Substitutions in a nanobody directed at glycine cleavage system H protein 1

The target is glycine cleavage system H protein 1 from Pseudomonas aeruginosa. The site combines its N-terminal segment, several helical stretches and a loop bearing an aspartate and a leucine.

Target sequence: MSKLRFTTDHEWLRQDDDGLLTVGITAYAQDALGDVVFVQLPELGEHAAGSEVAVLESVKAASNILMPLDGEVVAINDALPDAPELVNQDPLGEAWFFRFRPADAGAWEKLLDQAAYDRLLNANADA

Starting nanobody sequence: DVQLQASGGGSVQAGGSLRLSCVASQNIIKDYPVGWYRQVPGSQRERVALIQGTYIKYAGSVEGRFTISRDNAKNSIYLQMNNLKPEDSAVYYCRAIDDGDYWGQGTQVTVSS

A model of the two together, with the target as the first chain:
């Protein structure tokens, strides 16, 4: 069964065929950002976990997308720079940011599952 | 391959209520984002309500009047629509986002003044 996993930086990852992972931002993160006006996508190739690979700007703030795991970016969503509002309209579907091949297939197990991400969101709301 | 079957549309007078249902052919509702969208001819499809995990978001125009829910045991998502207005008239589509992107075929809601 295909599953979603998450980072503490409010990214979702979807495990695709061929060992690729698709990356976007959660509905919570999109709502918190507000109207997105600029998206810069990563360069193809190798990126280290934690490196800044994309930029989002909204009317409220700028935010960086961090590489969730060590790996190789193999595809980017070319529609986003031309239509940043897709991030607001469909953050979980059409507004995926990039796809990458993780360097270590086992790194998937280190990501937050939905229950852990829900707990993260509840902890943030209580603080 | 997931199939979504939407139902529950119909005609009501303004102020009335309807409950839409959407049944998935596979046991995926609990793990994936699900939502309801609507479309008026000539306009883009708009998000009405979305569930991602425990996070629920409504369009501002329906907040307080519509409630999205899911029943994981029945592989179903629902949209309770109260205090309906003529501007709520549209074809309503359910959606599930798993390893693919799946849409129901739509159910017509018509609200008369």
């Amino acid at each position: 069964m295909s599953k979603l996993r998450f980072t503490t930086d409010h990214e979702w990852l979807r495990q695709d065929d061929d060992g690729l992972l698709t990356v976007g931002i959660t509905a919570y993160a999109q709502d918190a950002l507000g109207d997105v006006v600029f998206v810069q996508l990563p360069e193809l190739g190798e990126h280290a976990a934690g490196s800044e690979v994309a930029v989002l700007e909204s009317v409220k703030a700028a935010s960086n997308i961090l590489m969730p795991l060590d790996g190789e970016v193999v595809a980017i969503n070319d529609a986003l720079p031309d239509a940043p509002e897709l991030v607001n309209q469909d953050p979980l579907g059409e507004a995926w940011f990039f796809r990458f091949r993780p360097a270590d297939a086992g790194a998937w197990e280190k990501l937050l599952d939905q229950a852990a991400y829900d707990r993260l969101l509840n902890a943030n709301a209580d603080a | 391959d997931v199939q979504l079957q939407a139902s529950g549309g119909g005609s009501v007078q303004a102020g009335g209520s309807l409950r839409l249902s959407c049944v998935a052919s596979q046991n995926i509702i609990k793990d994936y984002p699900v939502g309801w969208y609507r479309q008026v001819p000539g306009s883009q499809r708009e998000r009405v309500a979305l569930i991602q995990g425990t996070y629920i978001k409504y369009a501002g125009s329906v907040e307080g009047r519509f409630t999205i829910s899911r029943d994981n045991a029945k592989n179903s998502i629902y949209l309770q629509m109260n205090n309906l207005k003529p501007e709520d008239s549209a074809v309503y589509y359910c959606r599930a986002i798993d390893d693919g992107d799946y849409w129901g075929q739509g159910t017509q809601v018509t609200v008369s003044s």

All structures and changes in binding are computed predictions, not measurements. Residues are numbered sequentially along each chain, without an antibody numbering scheme. Every substitution is in the nanobody, and each trial is made from and compared with the parent, the best design up to that point.

Trial 1. Glutamine in place of Tyr32 is combined with valine in place of Pro33, both in CDR1. The tyrosine hydrogen-bonds to the backbone of target Lys3, and the proline rests against target Leu4 and Leu92. The variant is a far poorer predicted binder. It has no reliably modelled position on the target, possibly because the loop loses its shape, although the two effects cannot be separated.

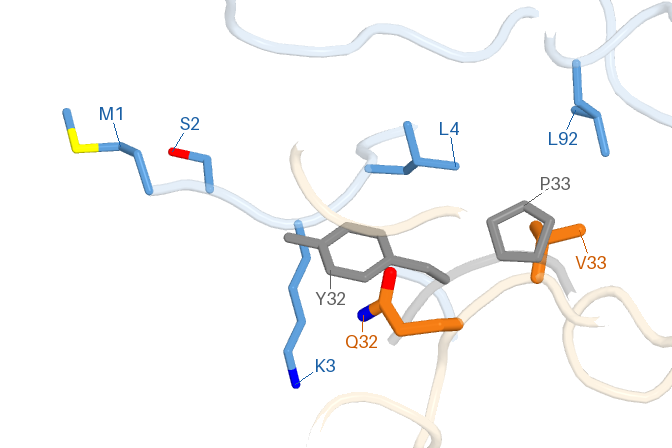
Glutamine for Tyr32 and valine for Pro33, with old side chains gray, new ones orange and target residues, including Lys3, Leu4 and Leu92, blue. These views use one predicted model apiece and draw its polar contacts as dashes; the discussion ignores those that don't recur across predictions.

Trial 2. CDR2 receives phenylalanine in place of Leu50, which lies against target Leu92. The result is a much poorer predicted binder, for which no dependable complex emerges. Since both side chains are hydrophobic, the likely difficulty is fitting a larger, rigid ring beside the target leucine.

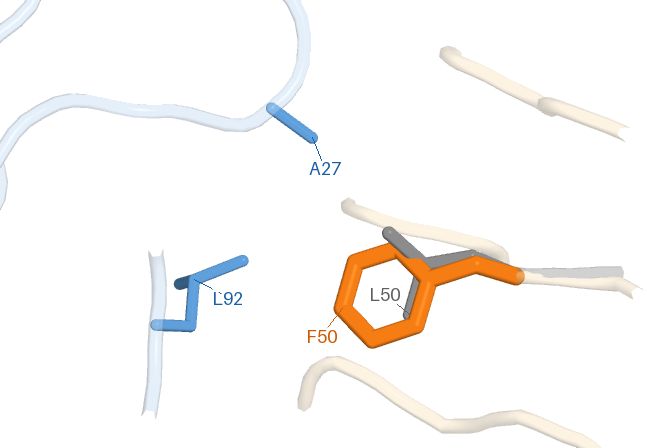
Phenylalanine in place of Leu50, with target Ala27 and Leu92.

Trial 3. Glutamate is tried in place of Pro33, the CDR1 contact with target Leu4 and Leu92. This makes a far poorer predicted binder whose placement is uncertain. Burying a carboxylate between leucines is probably costly, and the loop may also miss the rigidity of proline.

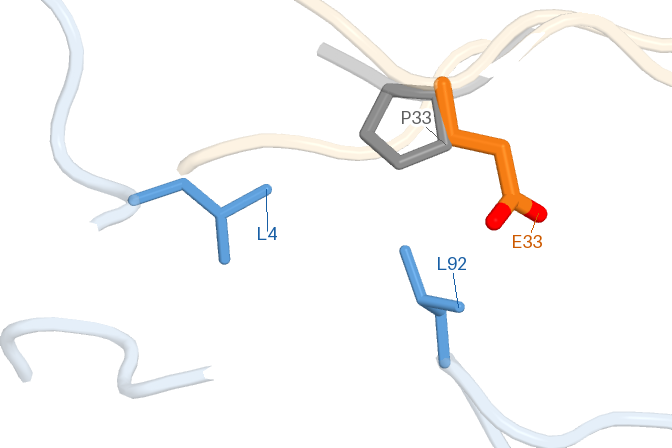
Glutamate in place of Pro33, with target Leu4 and Leu92.

Trial 4. The substitution is tyrosine in place of Lys57, a CDR2 residue that lies against target Asp31 and forms a salt bridge with it. The variant is a better predicted binder and becomes the parent. Tyrosine keeps the packing without the salt bridge, while nanobody framework residue Arg47 gains hydrogen bonds to target Gln30 and the backbone of target Asn88. These may outweigh the lost charge pair, which would contribute little if exposed to water.

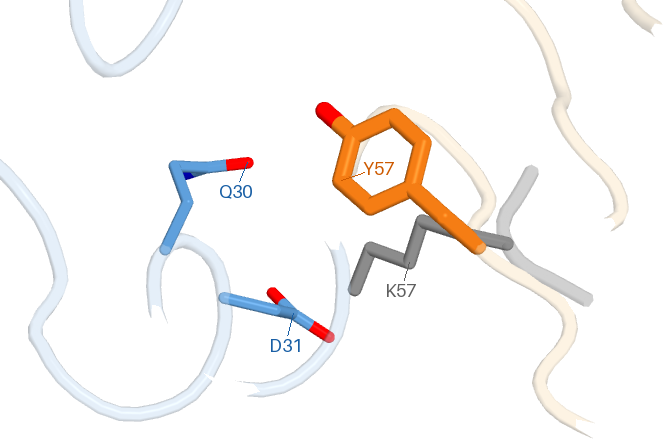
Tyrosine in place of Lys57, with target Gln30 and Asp31.

Trial 5. Asparagine in place of Tyr57 removes the ring now resting on target Asp31. A poorer predicted binder results. Asparagine only grazes the aspartate, suggesting that a short polar side chain covers too little of this surface.

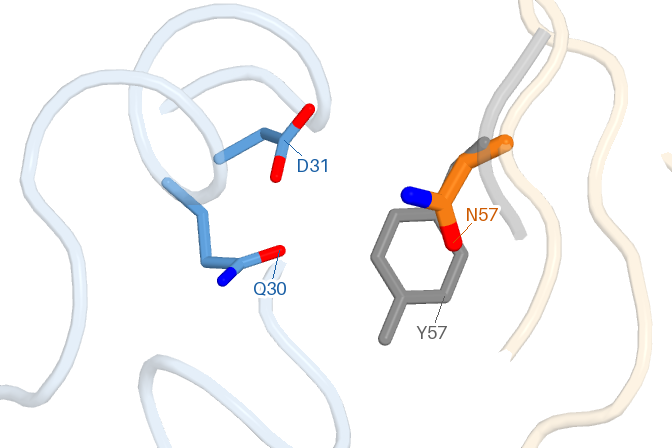
Asparagine in place of Tyr57, with target Gln30 and Asp31.

Trial 6. Aspartate in place of Ile28 in CDR1 accompanies serine in place of Thr54 in CDR2. Ile28 has no consistent target contact, while Thr54 sits against target Asp118 and hydrogen-bonds to it through its own backbone. The pair gives a far better predicted binder, and both substitutions are carried forward. Ser54 retains those contacts and adds a side-chain hydrogen bond to Asp118, whereas Asp28 still lacks a steady partner. The added bond is a plausible cause, but an indirect contribution from Asp28 cannot be excluded.

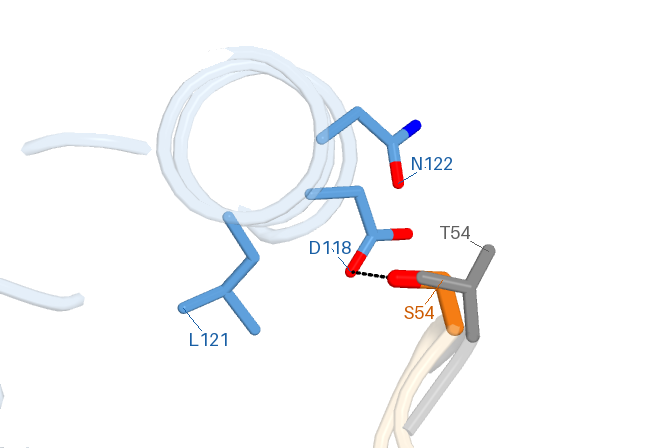
Serine in place of Thr54, with target Asp118, Leu121 and Asn122.

Trial 7. CDR3 receives glutamate in place of Asp98. In the current parent, this aspartate lies against target Ser2 and Leu4 and hydrogen-bonds to Ser2 and the backbone of target Lys3. The variant is a far poorer predicted binder. Glutamate merely brushes target Lys3 and Arg14. With the charge unchanged, the extra methylene probably carries the carboxylate past its hydrogen-bonding partners.

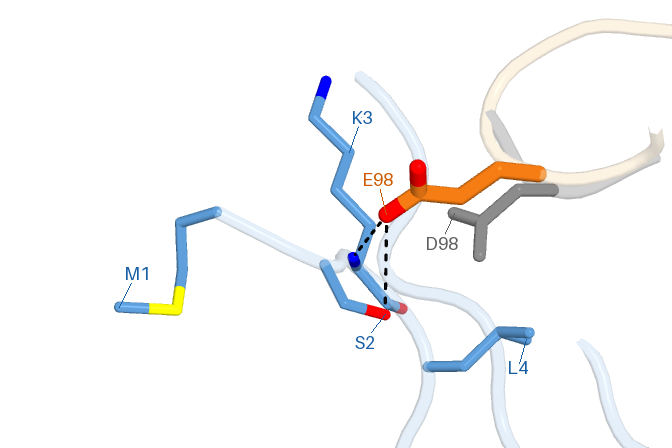
Glutamate in place of Asp98, with target Met1 through Leu4.

Trial 8. This trial puts glutamine in place of Gly53 and glycine in place of Tyr55, both in CDR2. Gly53 lightly touches target Gln114 and Asp118; Tyr55 lies against target Ala27, Tyr28 and Asp31, hydrogen-bonding to the last. Together they yield a much poorer predicted binder with no trustworthy docked arrangement. Crowding at position 53, loss of the ring at 55, or both could be responsible.

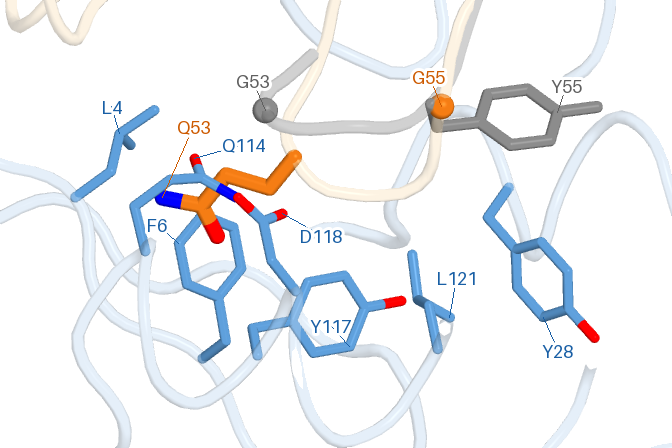
Glutamine for Gly53 and glycine for Tyr55, overlaid on the parent's pose, with target residues including Tyr28, Gln114 and Asp118.

Trial 9. Asparagine in place of Gly53 is paired with arginine in place of Ser54. The glycine skims target Gln114 and Asp118, and the serine hydrogen-bonds to Asp118. This variant is a far poorer predicted binder, despite new contacts. Asn53 meets target Phe6 and Tyr117 and bonds to Gln114 and Asp118, Arg54 bonds to target Asn122, and the nanobody's own Asp31 reaches Gln114. However, the serine's side-chain bond disappears, and nanobody Gln52 loses its packing against target Ala27. The added bulk may displace CDR2.

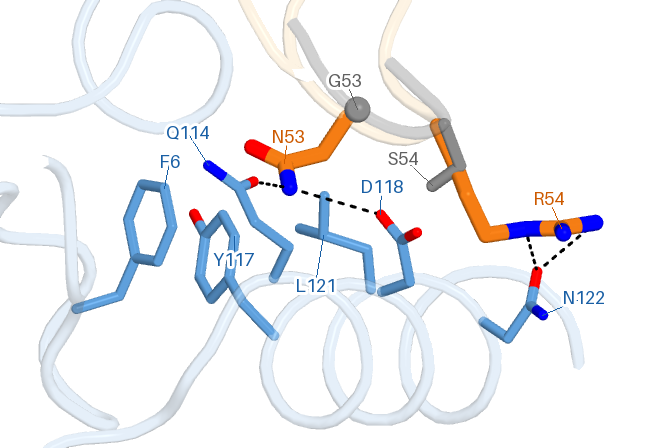
Asparagine for Gly53 and arginine for Ser54, with target residues including Phe6, Gln114, Asp118 and Asn122.

Trial 10. Histidine is tried in place of Tyr55, whose ring meets target Ala27, Tyr28 and Asp31. The variant is about as good a predicted binder as the parent, which is retained. Histidine preserves the packing and the hydrogen bond to target Asp31, suggesting that either polar aromatic ring can serve here.

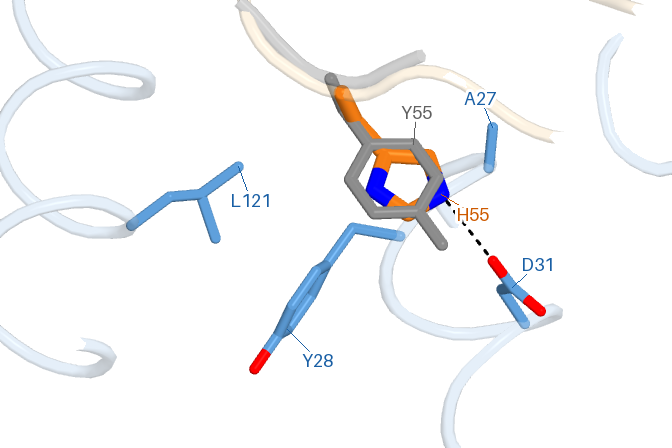
Histidine in place of Tyr55, with target Ala27, Tyr28, Asp31 and Leu121.

Trial 11. The substitutions are phenylalanine in place of Tyr32 and lysine in place of Tyr57. In this parent both tyrosines make only glancing contacts, Tyr32 with target Met1 and Ser2, and Tyr57 with target Asp31. The combination is a poorer predicted binder. Phe32 settles against Ser2, Lys57 restores its salt bridge, and nanobody Asp31 meets target Gln114, while nanobody Asp98 shifts its packing from target Leu4 to Lys3. The result agrees with the earlier preference for tyrosine at 57, although removing the hydroxyl at 32 may also matter.

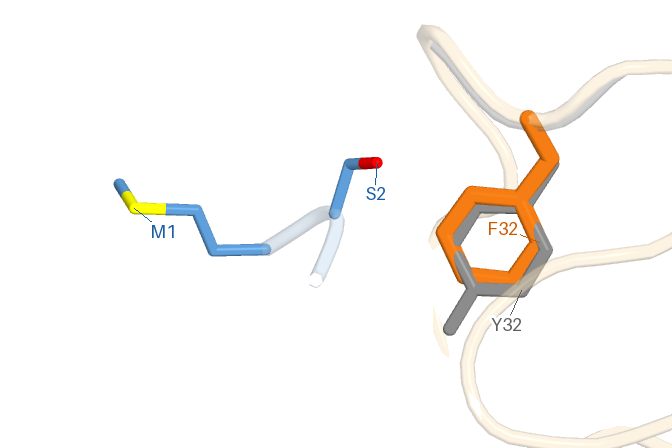
Phenylalanine in place of Tyr32, with target Met1 and Ser2.

Trial 12. Glutamine in place of Asp98 alters the CDR3 contact with target Ser2, Lys3 and Leu4. The outcome is a far poorer predicted binder. Glutamine bonds to the Ser2 backbone and rests against Lys3, but loses the original hydrogen bonds and the Leu4 contact. As with glutamate, excess length is a likely cause, here perhaps compounded by the missing charge.

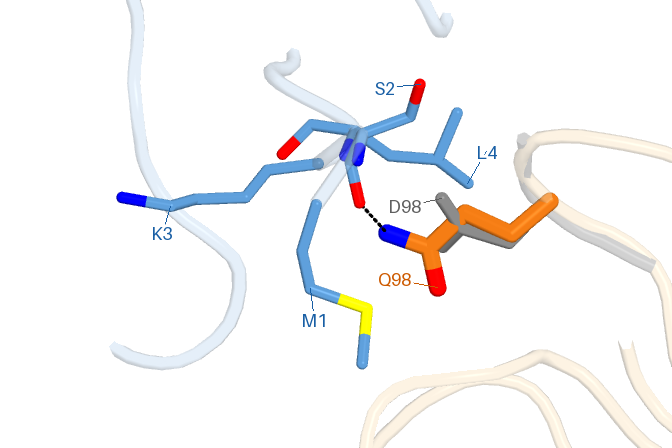
Glutamine in place of Asp98, with target Met1 through Leu4.

Trial 13. CDR2 receives glutamine in place of Ser54, which bonds to target Asp118 through both backbone and side chain. Predicted binding is essentially unchanged, and serine stays. Glutamine keeps the backbone bond and packing, but its side chain bonds to target Asn122 instead. One polar contact on this helix apparently compensates for the other.

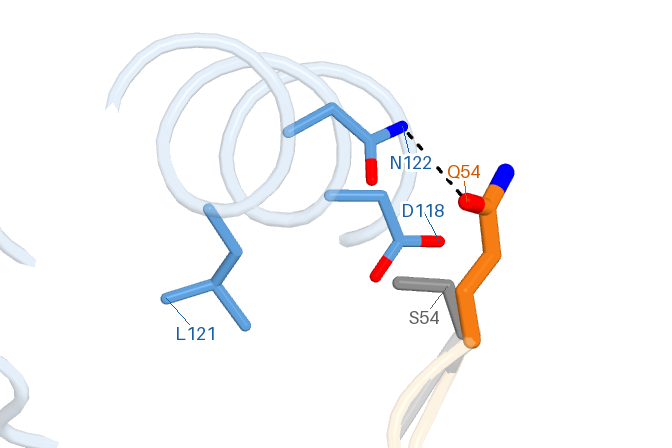
Glutamine in place of Ser54, with target Asp118, Leu121 and Asn122.

Trial 14. Glutamate is introduced in place of Tyr32, which just reaches target Met1 and Ser2. This produces a much poorer predicted binder. Glu32 only grazes target Lys3, and nanobody Asp98 loses its hold on Ser2 and its bond to the Lys3 backbone. Tyrosine may help align the target's N-terminus with Asp98, an arrangement that another negative charge could further disturb.

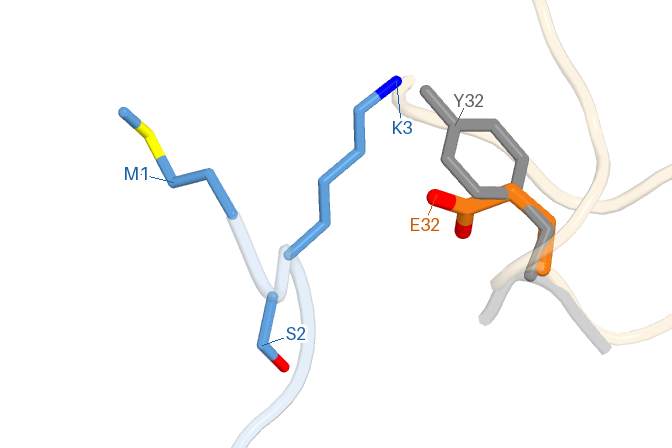
Glutamate in place of Tyr32, with target Met1, Ser2 and Lys3.

Trial 15. Methionine in place of Tyr32 exchanges the ring beside target Met1 and Ser2 for a flexible, uncharged chain. The variant is a poorer predicted binder. Methionine finds no lasting contact, and nanobody Asp98 loses its interactions with target Ser2 and Leu4. Because this happens without added charge, the tyrosine itself probably has a supporting role.

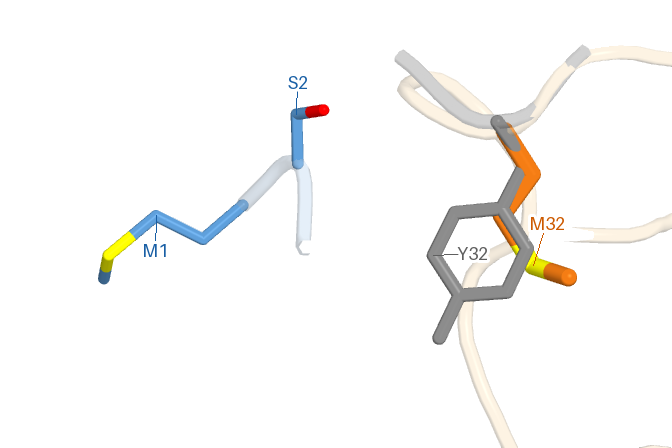
Methionine in place of Tyr32, with target Met1 and Ser2.

Trial 16. The substitution is arginine in place of Tyr57, which lightly touches target Asp31. A far poorer predicted binder results. Arginine lies against that aspartate and forms a salt bridge, but nanobody Arg47 loses its hydrogen bond to target Gln30. Repulsion between the arginines is one possible explanation, consistent with lysine also being less favorable than tyrosine here.

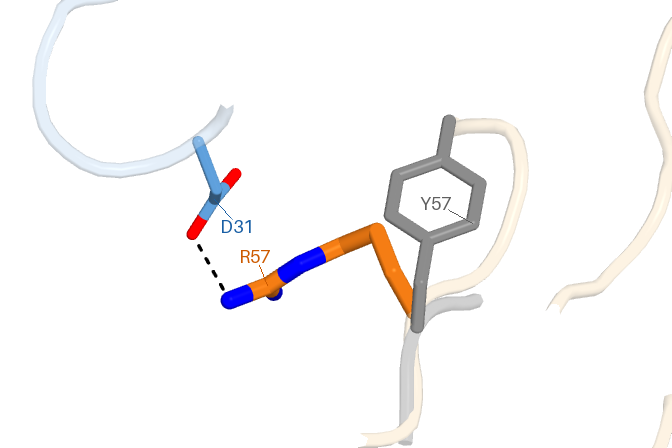
Arginine in place of Tyr57, with target Asp31.

Trial 17. Tyrosine in place of Pro33 comes with leucine in place of Ser54. The proline contacts target Leu4 and Leu92, and the serine bonds to target Asp118. The double variant is a far poorer predicted binder. Tyr33 retains only the Leu92 contact, while Leu54 keeps the packing and backbone bond to Asp118 but cannot offer a side-chain hydrogen bond. Either loss could contribute.

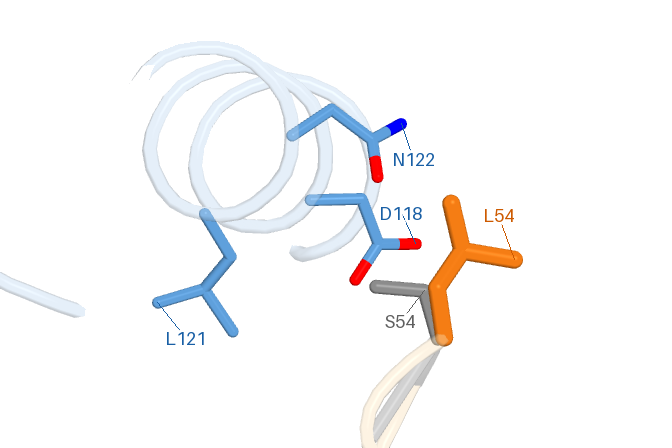
Leucine in place of Ser54, with target Asp118, Leu121 and Asn122.

Trial 18. CDR3 receives leucine in place of Ile97, which rests on target Leu92, and proline in place of Asp98, which engages target Ser2 through Leu4. The result is a much poorer predicted binder. Leu97 still meets Leu92, but Pro98 keeps only the Leu4 contact. The lost hydrogen bonds are a likely factor, given the other substitutions at 98, though this trial isolates neither change.

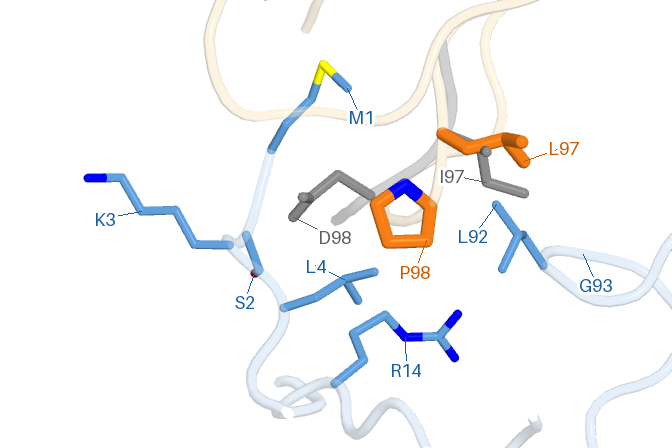
Leucine for Ile97 and proline for Asp98, with target residues including Ser2, Lys3, Leu4 and Leu92.

The best design overall comes from trial 6, with aspartate in place of Ile28, serine in place of Thr54 and tyrosine in place of Lys57. It is a far better predicted binder than the starting nanobody, and its interface is modelled with confidence.

Final sequence: DVQLQASGGGSVQAGGSLRLSCVASQNDIKDYPVGWYRQVPGSQRERVALIQGSYIYYAGSVEGRFTISRDNAKNSIYLQMNNLKPEDSAVYYCRAIDDGDYWGQGTQVTVSS

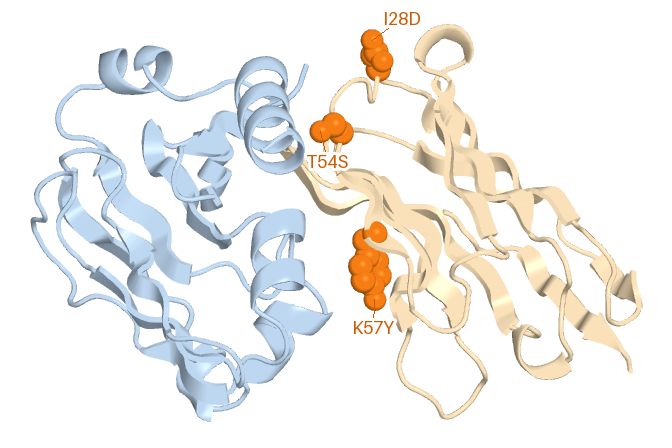
The final complex, with the target pale blue, the nanobody pale orange and side chains that differ from the start as orange spheres.

The predictions favor a compact nonpolar cluster around target Leu92, supplied by nanobody Pro33, Leu50 and Ile97. Around it, nanobody Gln52 bonds to the backbone of target Ala27, nanobody Arg47 bonds to target Gln30, and nanobody Arg95 pairs with target Asp90, although none of these three is varied. The target's N-terminus is best served by a short carboxylate at nanobody position 98, apparently supported by tyrosine at 32.

In CDR2, the predictions favor serine or glutamine at 54 for hydrogen bonding, tyrosine or histidine at 55, and tyrosine over a short or positively charged residue at 57. Glycine is the cautious choice at 53, where replacements are tested only alongside other changes. The predictions argue against extra bulk at 50, negative charge at 32 or 33, and a longer side chain at 98, and they suggest judging any new contact together with what it costs elsewhere in the interface.